# Antibody mutations at a zinc ribbon domain

The target is the viral late gene transcription factor 3 zinc ribbon domain-containing protein from an unclassified Lysinibacillus.

Target sequence (residues cited without a prefix): MKISEAYGKVIIDGFEFYGQLEENKFCSQCKSNLVYYEKFDTYFCPKCNSWTESKCSDSHCKYCPNRPEYPLPLK

Starting Fv (heavy chain H: and light chain L:, each numbered sequentially): VH: EVQLVESGGGLVQPGGSLRLSCAASGFSISSYAMHWVRQAPGKGLEWVASIKARTGRTYYADSVKGRFTISADTSKNTAYLQMNSLRAEDTAVYYCAREGSDVDDTSFEYWGQGTLVTVSS VL: DIQMTQSPSSLSASVGDRVTITCRASQSEGFEFAWYQQKPGKAPKLLIYSATTLQSGVPSRFSGSRSGTDFTLTISSLQPEDFATYYCQQSNPYLSTFGQGTKVEIK

This is the structural model for those sequences.
């Protein structure tokens, strides 16, 4: 897994999105650094390919209704 | 009905401080990015700052970094702009705005009516 | 560093005229584009987002187009209520830049 960050973008195995690598937030399961995903205003673990926060209950929220089940494309 | 109401503008001396409020209704400020935009008399629009209240992400224009702080109180559904070390060039009408509803849309769909800040000796 | 050059700074036109306003961006990749209308003493109003998408409630005489880094707002037949100042905007999640504005006046 190749992860890079530049100018507000994160690239993970060629998948590019606005976000940020978190230096002080870690996955509770695998201890990898979390990644902020700007489009969905939340965090995920790139190694587990899982969101670390539940969706909000607001059906009119810009972010949560549009959030896919997995943050990264499946192989 | 989405509404944004700014308050807290007024006359202040150079070097002074002022806190603006943007009271939101019709939506949760945790669910959209919020912005401050200013317009000096007879001049164009200048973006100042943005916040995503749920995660606390904040962004600033270079002209205000280190002097202005955007914040939010989700329990009051209100965004704030704390302005310190004010200068004459900060004189403007200050608008708050909410981003558009389309998930990729970073444009400003809703605007308040603005609050005037005058920095003058 | 992002630069937006909006032209013209002002124009005079008659009711019924076709009006074209252009913004040139120093770069376009990774940014969204929007157009706003502002009347004196009022807040700006969003006209077009994503370069070409008409905002709900905006008359169809307004349209946006893109060619490379050049963005154009067109009013196909100017109406009396269209005399205003128009601003382009380039934005991403981290920053936003407005053009200097174009004042559309009665000829």
């Amino acid at each position: 897994m190749k992860i890079s960050e530049a100018y507000g973008k994160v690239i993970i195995d060629g998948f590019e999105f606005y976000g940020q690598l978190e230096e002080n937030k870690f996955c509770s399961q695998c201890k990898s650094n979390l990644v902020y995903y700007e489009k969905f205003d939340t965090y995920f673990c790139p190694k587990c390919n899982s969101w670390t926060e539940s969706k909000c209950s607001d059906s009119h929220c810009k972010y949560c209704p549009n959030r896919p089940e997995y943050p990264l494309p499946l192989k | 009905e989405v509404q944004l109401v700014e308050s807290g503008g007024g006359l202040v001396q150079p070097g002074g401080s002022l806190r603006l409020s943007c009271a939101a209704s019709g939506f949760s400020i945790s669910s959209y990015a919020m912005h401050w935009v200013r317009q000096a008399p007879g001049k164009g629009l200048e973006w100042v700052a943005s916040i995503k209240a749920r995660t606390g992400r904040t962004y600033y224009a270079d002209s205000v970094k280190g002097r202005f702080t955007i914040s939010a109180d989700t329990s009051k559904n209100t965004a704030y702009l704390q302005m310190n070390s004010l200068r004459a060039e900060d004189t403007a009408v200050y608008y708050c705005a909410r981003e558009g509803s389309d998930v990729d849309d970073t444009s400003f769909e809703y605007w308040g009516q603005g609050t005037l800040v005058t920095v003058s000796s | 560093d992002i630069q937006m050059t909006q032209s013209p700074s002002s124009l005079s036109a008659s009711v019924g005229d076709r009006v074209t306003i252009t913004c040139r961006a120093s770069q376009s990749e990774g940014f969204e584009f929007a157009w706003y209308q502002q009347k004196p003493g009022k807040a700006p109003k969003l006209l077009i987002y994503s370069a070409t998408t008409l905002q709900s409630g905006v008359p169809s005489r307004f349209s946006g187009s893109r060619s490379g880094t050049d963005f154009t707002l067109t009013i196909s037949s100017l109406q009396p209520e269209d005399f205003a100042t128009y601003y382009c905007q380039q934005s991403n999640p981290y920053l936003s830049t407005f053009g200097q504005g174009t004042k559309v006046e009665i000829k």

All structures and binding changes here are computed predictions, not measurements.

## CDR-H1, CDR-H2 and the light-chain loops

Trial 1. Would H:S31W/L:Y94K mature affinity?

Prediction: No, affinity stays about flat, and the starting design remains the baseline. H:Trp31 trades a hydrogen bond to Asp58 for packing against Asp58 and His60. L:Lys94 preserves the hydrogen bonds to the Gly8 and Gly19 backbone but leans on Glu38 instead of Tyr18.

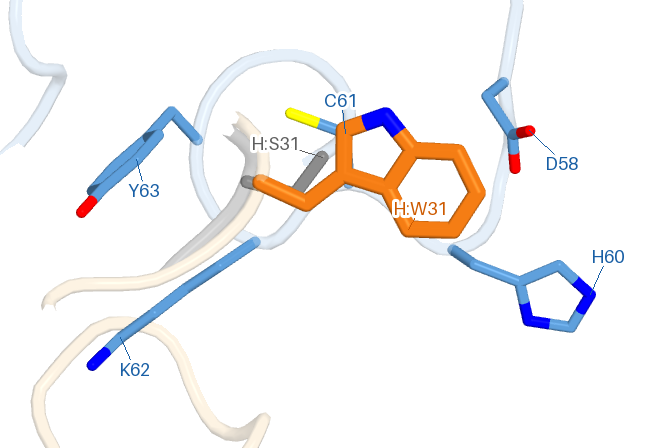
H:S31W near Asp58, His60 and Cys61, with the old side chain gray, the new one orange and target residues blue. The close-ups each come from a single predicted structure, whose polar contacts are dashed; the description keeps to bonds found in a majority of the models.

Trial 2. L:P93R/L:Y94V: keep or toss, binding-wise?

Prediction: Toss; binding worsens. Both positions lose their packing against Tyr18, and valine cannot make tyrosine's hydrogen bonds to the target backbone. Either mutation could be responsible.

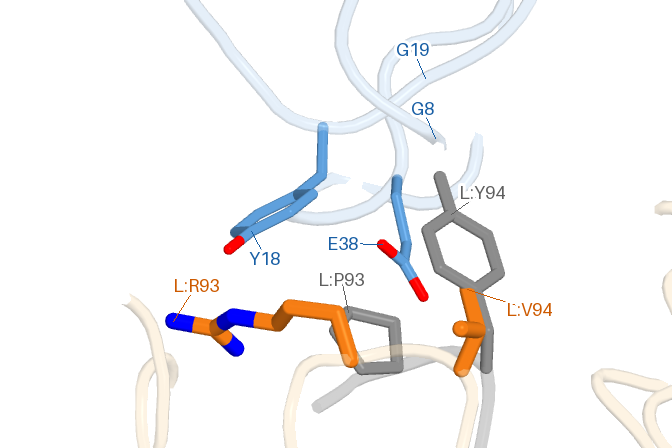
L:P93R/L:Y94V with Gly8, Tyr18, Gly19 and Glu38.

Trial 3. Is the effect of H:S28T/H:R54E on affinity positive, negative, or null?

Prediction: Strongly negative. The variant cannot be placed reliably on the target. H:Arg54 forms a salt bridge with Asp41 in the baseline, whereas H:Ser28 only grazes Asp58, so an acid facing Asp41 is the likelier culprit.

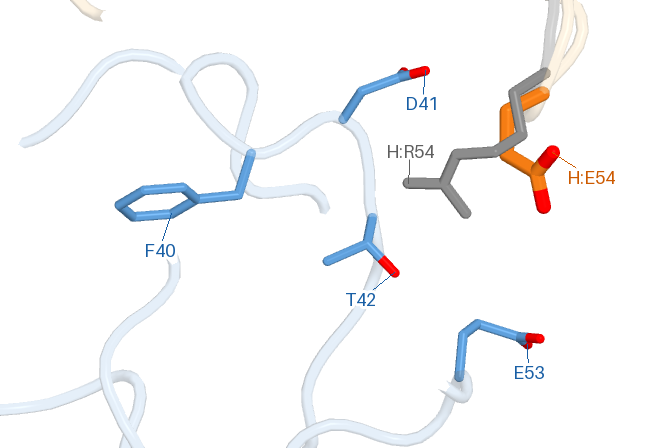
H:R54E with Phe40, Asp41, Thr42 and Glu53.

Trial 4. For binding, is H:S28T/L:G30D an upgrade or a downgrade?

Prediction: An upgrade, and both mutations enter the baseline. L:Asp30 retains the backbone hydrogen bond to Tyr18 and adds a salt bridge with Lys9, despite the like charge of nearby Glu16. H:Thr28 stays marginal, which suggests that the aspartate matters more, though it is not tested alone.

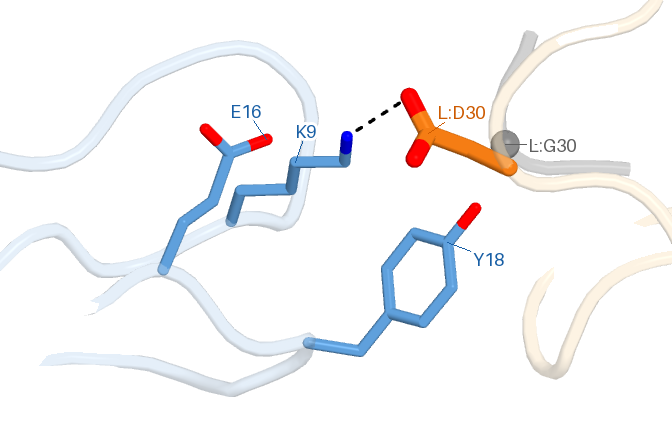
L:G30D with Lys9, Glu16 and Tyr18.

## Around CDR-H2 and the acidic surface

Trial 5. How does H:R57G/H:D104R change binding?

Prediction: It erodes binding severely. Glycine removes the H:Arg57 salt bridge with Glu22, its hydrogen bonds to Gln20 and Tyr43, and its packing against Tyr36. H:Arg104 replaces the acidic partner of Lys39 with a like charge. Both changes plausibly contribute.

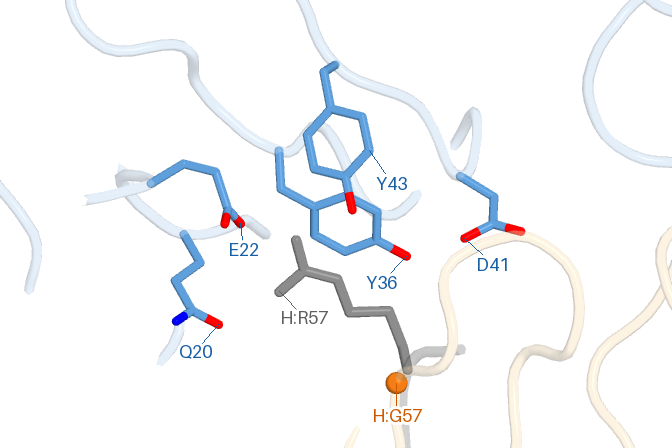
H:R57G with Gln20, Glu22, Tyr36 and Tyr43.

Trial 6. Would H:R57T bind better or worse than the baseline?

Prediction: Worse. Threonine packs against Tyr36 and hydrogen-bonds to it, but the links to Gln20, Glu22 and Tyr43 disappear. This position appears to need length and positive charge.

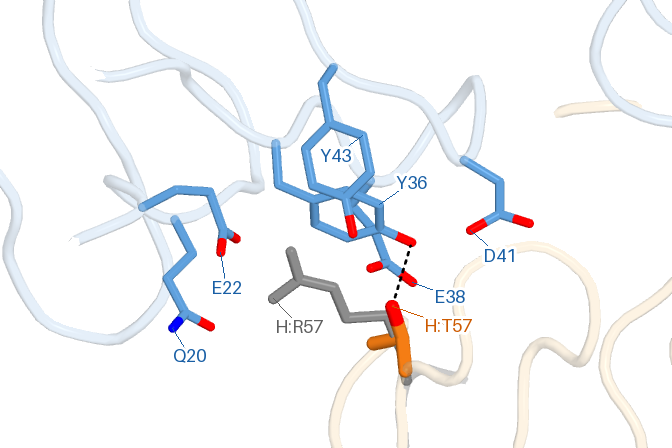
H:R57T with Gln20, Glu22, Tyr36 and Tyr43.

Trial 7. Would H:Y32S/H:K52L count as affinity-maturing?

Prediction: No, it erodes affinity sharply. Leucine cannot reproduce the salt bridge and hydrogen bond between H:Lys52 and Glu38. H:Ser32 loses the hydrogen bond to the His60 backbone and most contact with Lys62. The H:Arg54 salt bridge with Asp41 also goes.

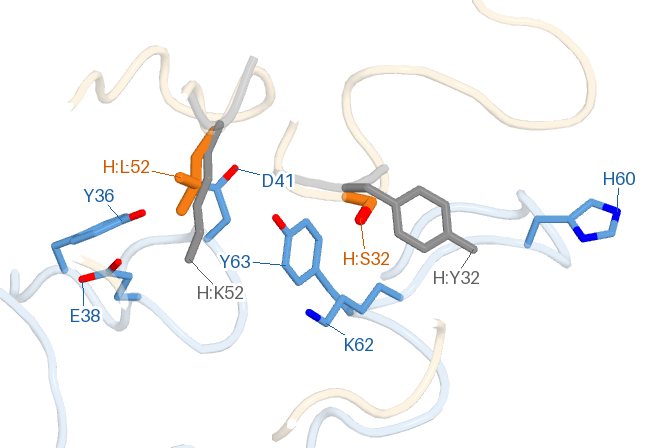
H:Y32S/H:K52L with Glu38, Asp41, His60 and Lys62.

Trial 8. H:K52Y: keep or toss?

Prediction: Toss; binding worsens greatly. No trustworthy bound arrangement emerges. The baseline lysine pairs with Glu38 while lying against Asp41 and Tyr63, and a bulky neutral ring probably suits that acidic site poorly.

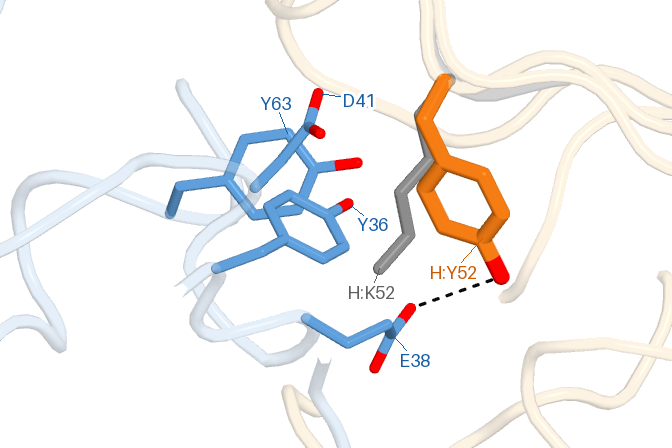
H:K52Y with Tyr36, Glu38, Asp41 and Tyr63.

## CDR-L3, CDR-H3 and neighbouring loops

Trial 9. Is the effect of H:S30G/L:Y94W on affinity positive, negative, or null?

Prediction: Negative. L:Trp94 rests against Tyr7, Gly8 and Tyr18 but makes no hydrogen bond to replace those of tyrosine. H:Gly30, like the serine, only brushes Tyr63, although it might loosen its loop.

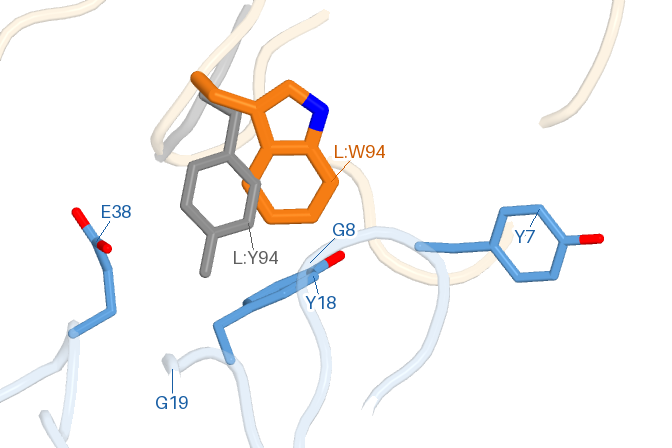
L:Y94W with Tyr7, Gly8, Tyr18 and Gly19.

Trial 10. Is H:Y32H/H:V103P a binding upgrade or downgrade?

Prediction: An upgrade, and both mutations carry forward. H:His32 still lies against Lys62 but loses the hydrogen bond to His60, while H:Pro103 keeps Lys39 and Asn66 and gives up Phe40. The contacts do not explain the gain; proline may stiffen CDR-H3, but neither mutation is isolated.

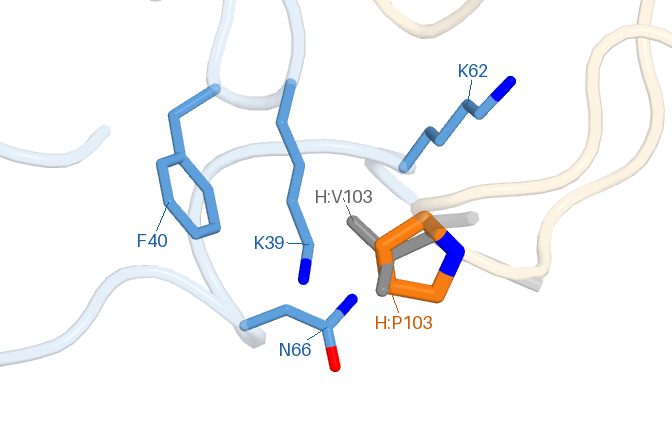
H:V103P with Lys39, Phe40, Lys62 and Asn66.

Trial 11. What does H:P103Y/L:D30G do to binding?

Prediction: It weakens binding. H:Tyr103 touches Lys39 and Asn66 as proline does, while L:Gly30 forfeits the salt bridge and packing with Lys9. Losing Lys9 is a plausible cause, though removing proline may also count.

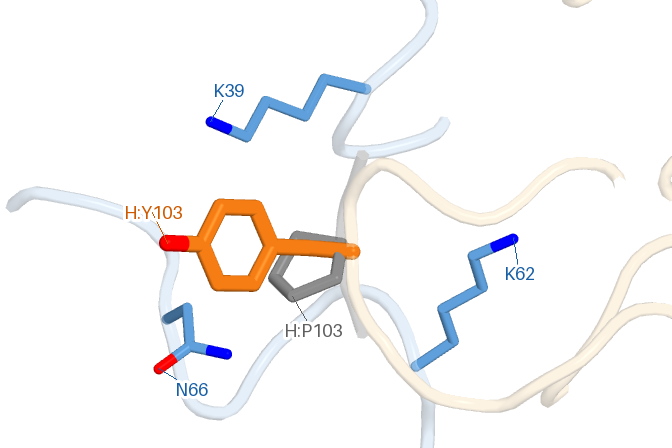
H:P103Y with Lys39, Lys62 and Asn66.

Trial 12. Would L:Y94H bind better or worse than the baseline?

Prediction: About the same, so tyrosine stays. Histidine keeps the packing against Gly8 and Tyr18 and hydrogen-bonds to Glu38 instead of the target backbone. L:Asn92 also gains a hydrogen bond to Tyr18. Alongside the lysine, valine and tryptophan variants, this suggests that a hydrogen bond from this position matters more than its exact partner.

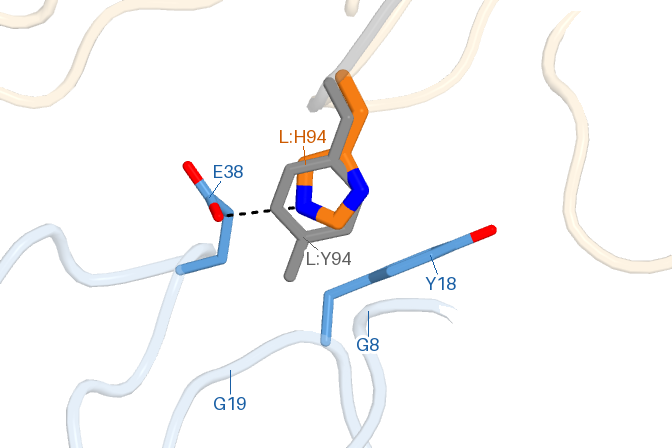
L:Y94H with Gly8, Tyr18, Gly19 and Glu38.

## The basic residues of CDR-H2

Trial 13. Would H:K52I/H:P103N mature affinity?

Prediction: No, affinity falls steeply. The complex is too uncertain for its contacts to be read. Isoleucine cannot pair with Glu38, which fits the other H:Lys52 replacements, though H:Asn103 may share the blame.

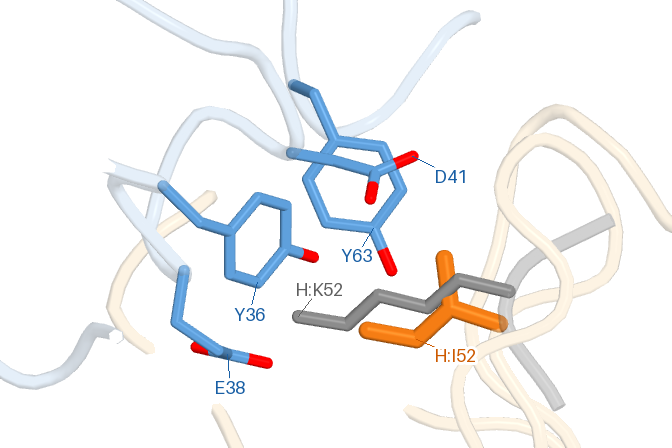
H:K52I with Tyr36, Glu38, Asp41 and Tyr63.

Trial 14. H:R57K/L:D30S: keep or toss?

Prediction: Either. Binding is essentially unaffected, and the baseline stands. H:Lys57 reproduces arginine's contacts with Gln20, Glu22 and Tyr36. L:Ser30 exchanges the Lys9 salt bridge for a hydrogen bond, so a neutral polar partner may suffice there.

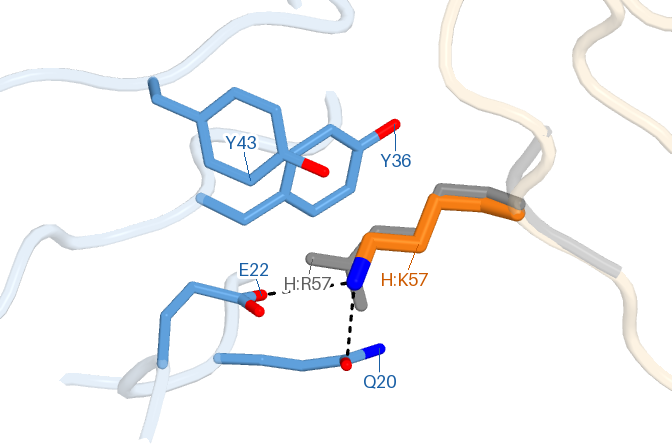
H:R57K with Gln20, Glu22, Tyr36 and Tyr43.

## The heavy-chain loops around Lys62 and Asp41

Trial 15. Is the effect of H:E99S on affinity positive, negative, or null?

Prediction: Negative. H:Glu99 forms a salt bridge with Lys62, which the short, neutral serine scarcely reaches. New hydrogen bonds elsewhere, to Asp58, His60 and Lys62, apparently fail to compensate.

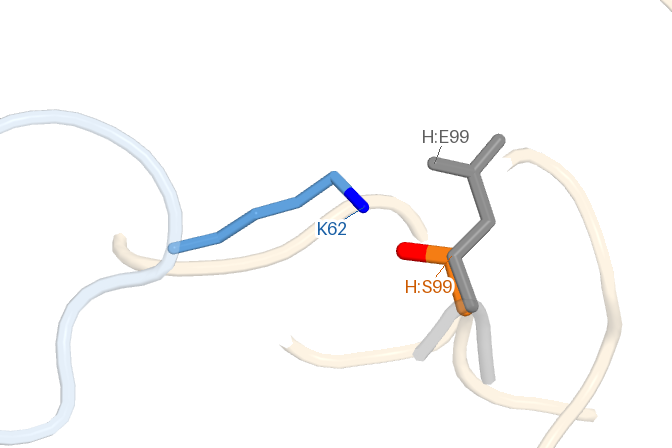
H:E99S with Lys62.

Trial 16. For binding, is H:G100I an upgrade or a downgrade?

Prediction: An upgrade, and it joins the baseline. H:Ile100 keeps glycine's backbone hydrogen bond to Lys62 and adds no target contact, so the contacts leave the gain unexplained. A branched residue may restrict the loop to a useful shape.

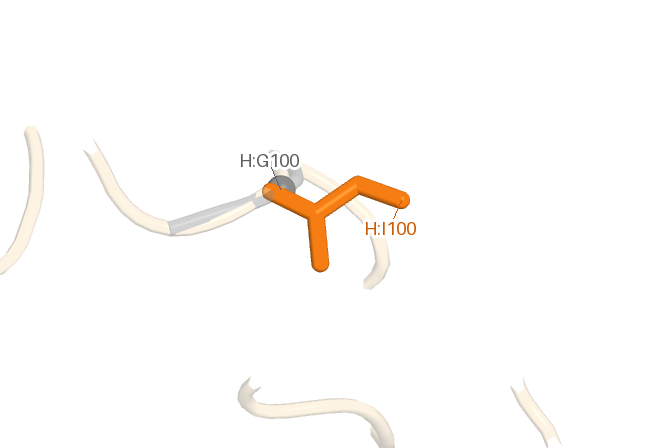
H:G100I, with no target residue near enough to be drawn.

Trial 17. How does H:S31F/H:A33M alter binding?

Prediction: It erodes binding greatly. The backbone hydrogen bonds to Lys62 and Tyr63 survive, and H:Phe31 adds packing against Cys56 and Asp58. However, H:His32 no longer packs against Lys62, nor H:Tyr59 against Glu38. Since H:Trp31 is tolerated in trial 1, crowding by methionine is the likelier cause.

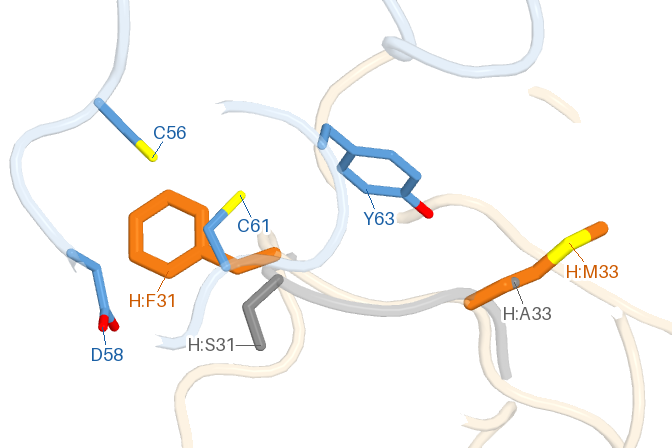
H:S31F/H:A33M with Cys56, Asp58, Cys61 and Tyr63.

Trial 18. Would H:R54K/H:Y59F bind better or worse than the baseline?

Prediction: Worse. H:Lys54 keeps arginine's bonds to Thr42, Glu53 and the Asp41 backbone but loses the Asp41 salt bridge. H:Phe59, lacking the hydroxyl, lets go of Glu38. Either loss could account for the decline.

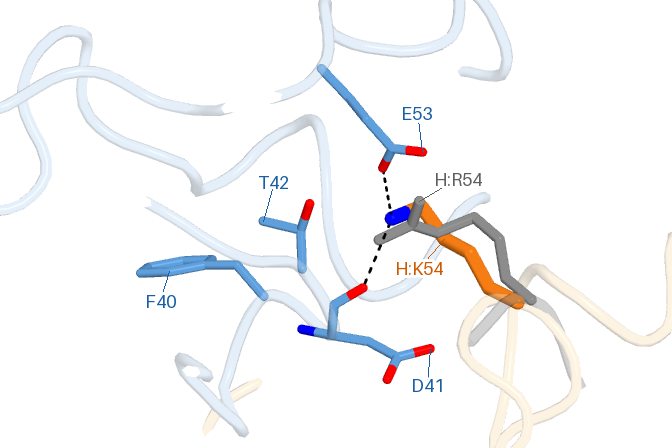
H:R54K with Phe40, Asp41, Thr42 and Glu53.

## The whole interface

The best design carries H:S28T/H:Y32H/H:G100I/H:V103P/L:G30D. Its interface is confidently modelled, and it is predicted to bind far better than the start.

Final sequences: VH: EVQLVESGGGLVQPGGSLRLSCAASGFTISSHAMHWVRQAPGKGLEWVASIKARTGRTYYADSVKGRFTISADTSKNTAYLQMNSLRAEDTAVYYCAREISDPDDTSFEYWGQGTLVTVSS VL: DIQMTQSPSSLSASVGDRVTITCRASQSEDFEFAWYQQKPGKAPKLLIYSATTLQSGVPSRFSGSRSGTDFTLTISSLQPEDFATYYCQQSNPYLSTFGQGTKVEIK

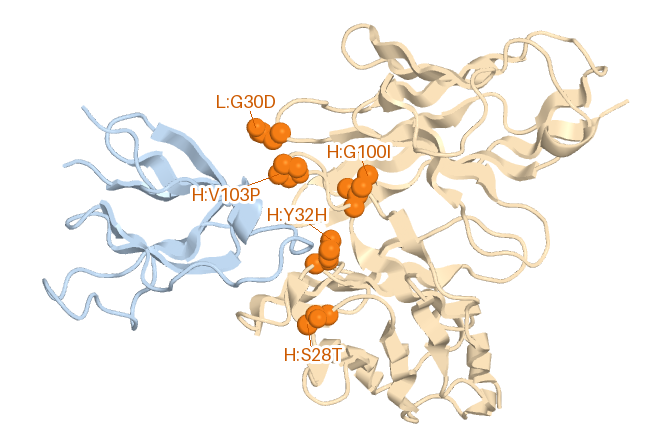
The final complex, with the target pale blue, the binder pale orange and side chains that differ from the start as orange spheres.

What does this target want from a binder?

The predictions favor a positively charged CDR-H2 against the target's acidic surface: H:Lys52 for Glu38, H:Arg54 for Asp41 and Glu53, and H:Arg57 or H:Lys57 for Gln20 and Glu22. The H:Tyr59 hydroxyl adds a bond to Glu38.

The target's lysines take acidic or polar partners: H:Glu99 for Lys62, H:Asp104 for Lys39, and L:Asp30 or L:Ser30 for Lys9. Near Gly8 and Tyr18, the favored side chain both packs and hydrogen-bonds, as L:Tyr94 does. In CDR-H3, H:Ile100 and possibly H:Pro103 help, perhaps through loop shape.

The predictions argue against removing the CDR-H2 charges, above all H:Lys52, or replacing H:Glu99 with a short neutral residue. Less certainly, since those mutations come in pairs, they also discourage reversing the charge of H:Arg54 or H:Asp104 and enlarging H:Ala33.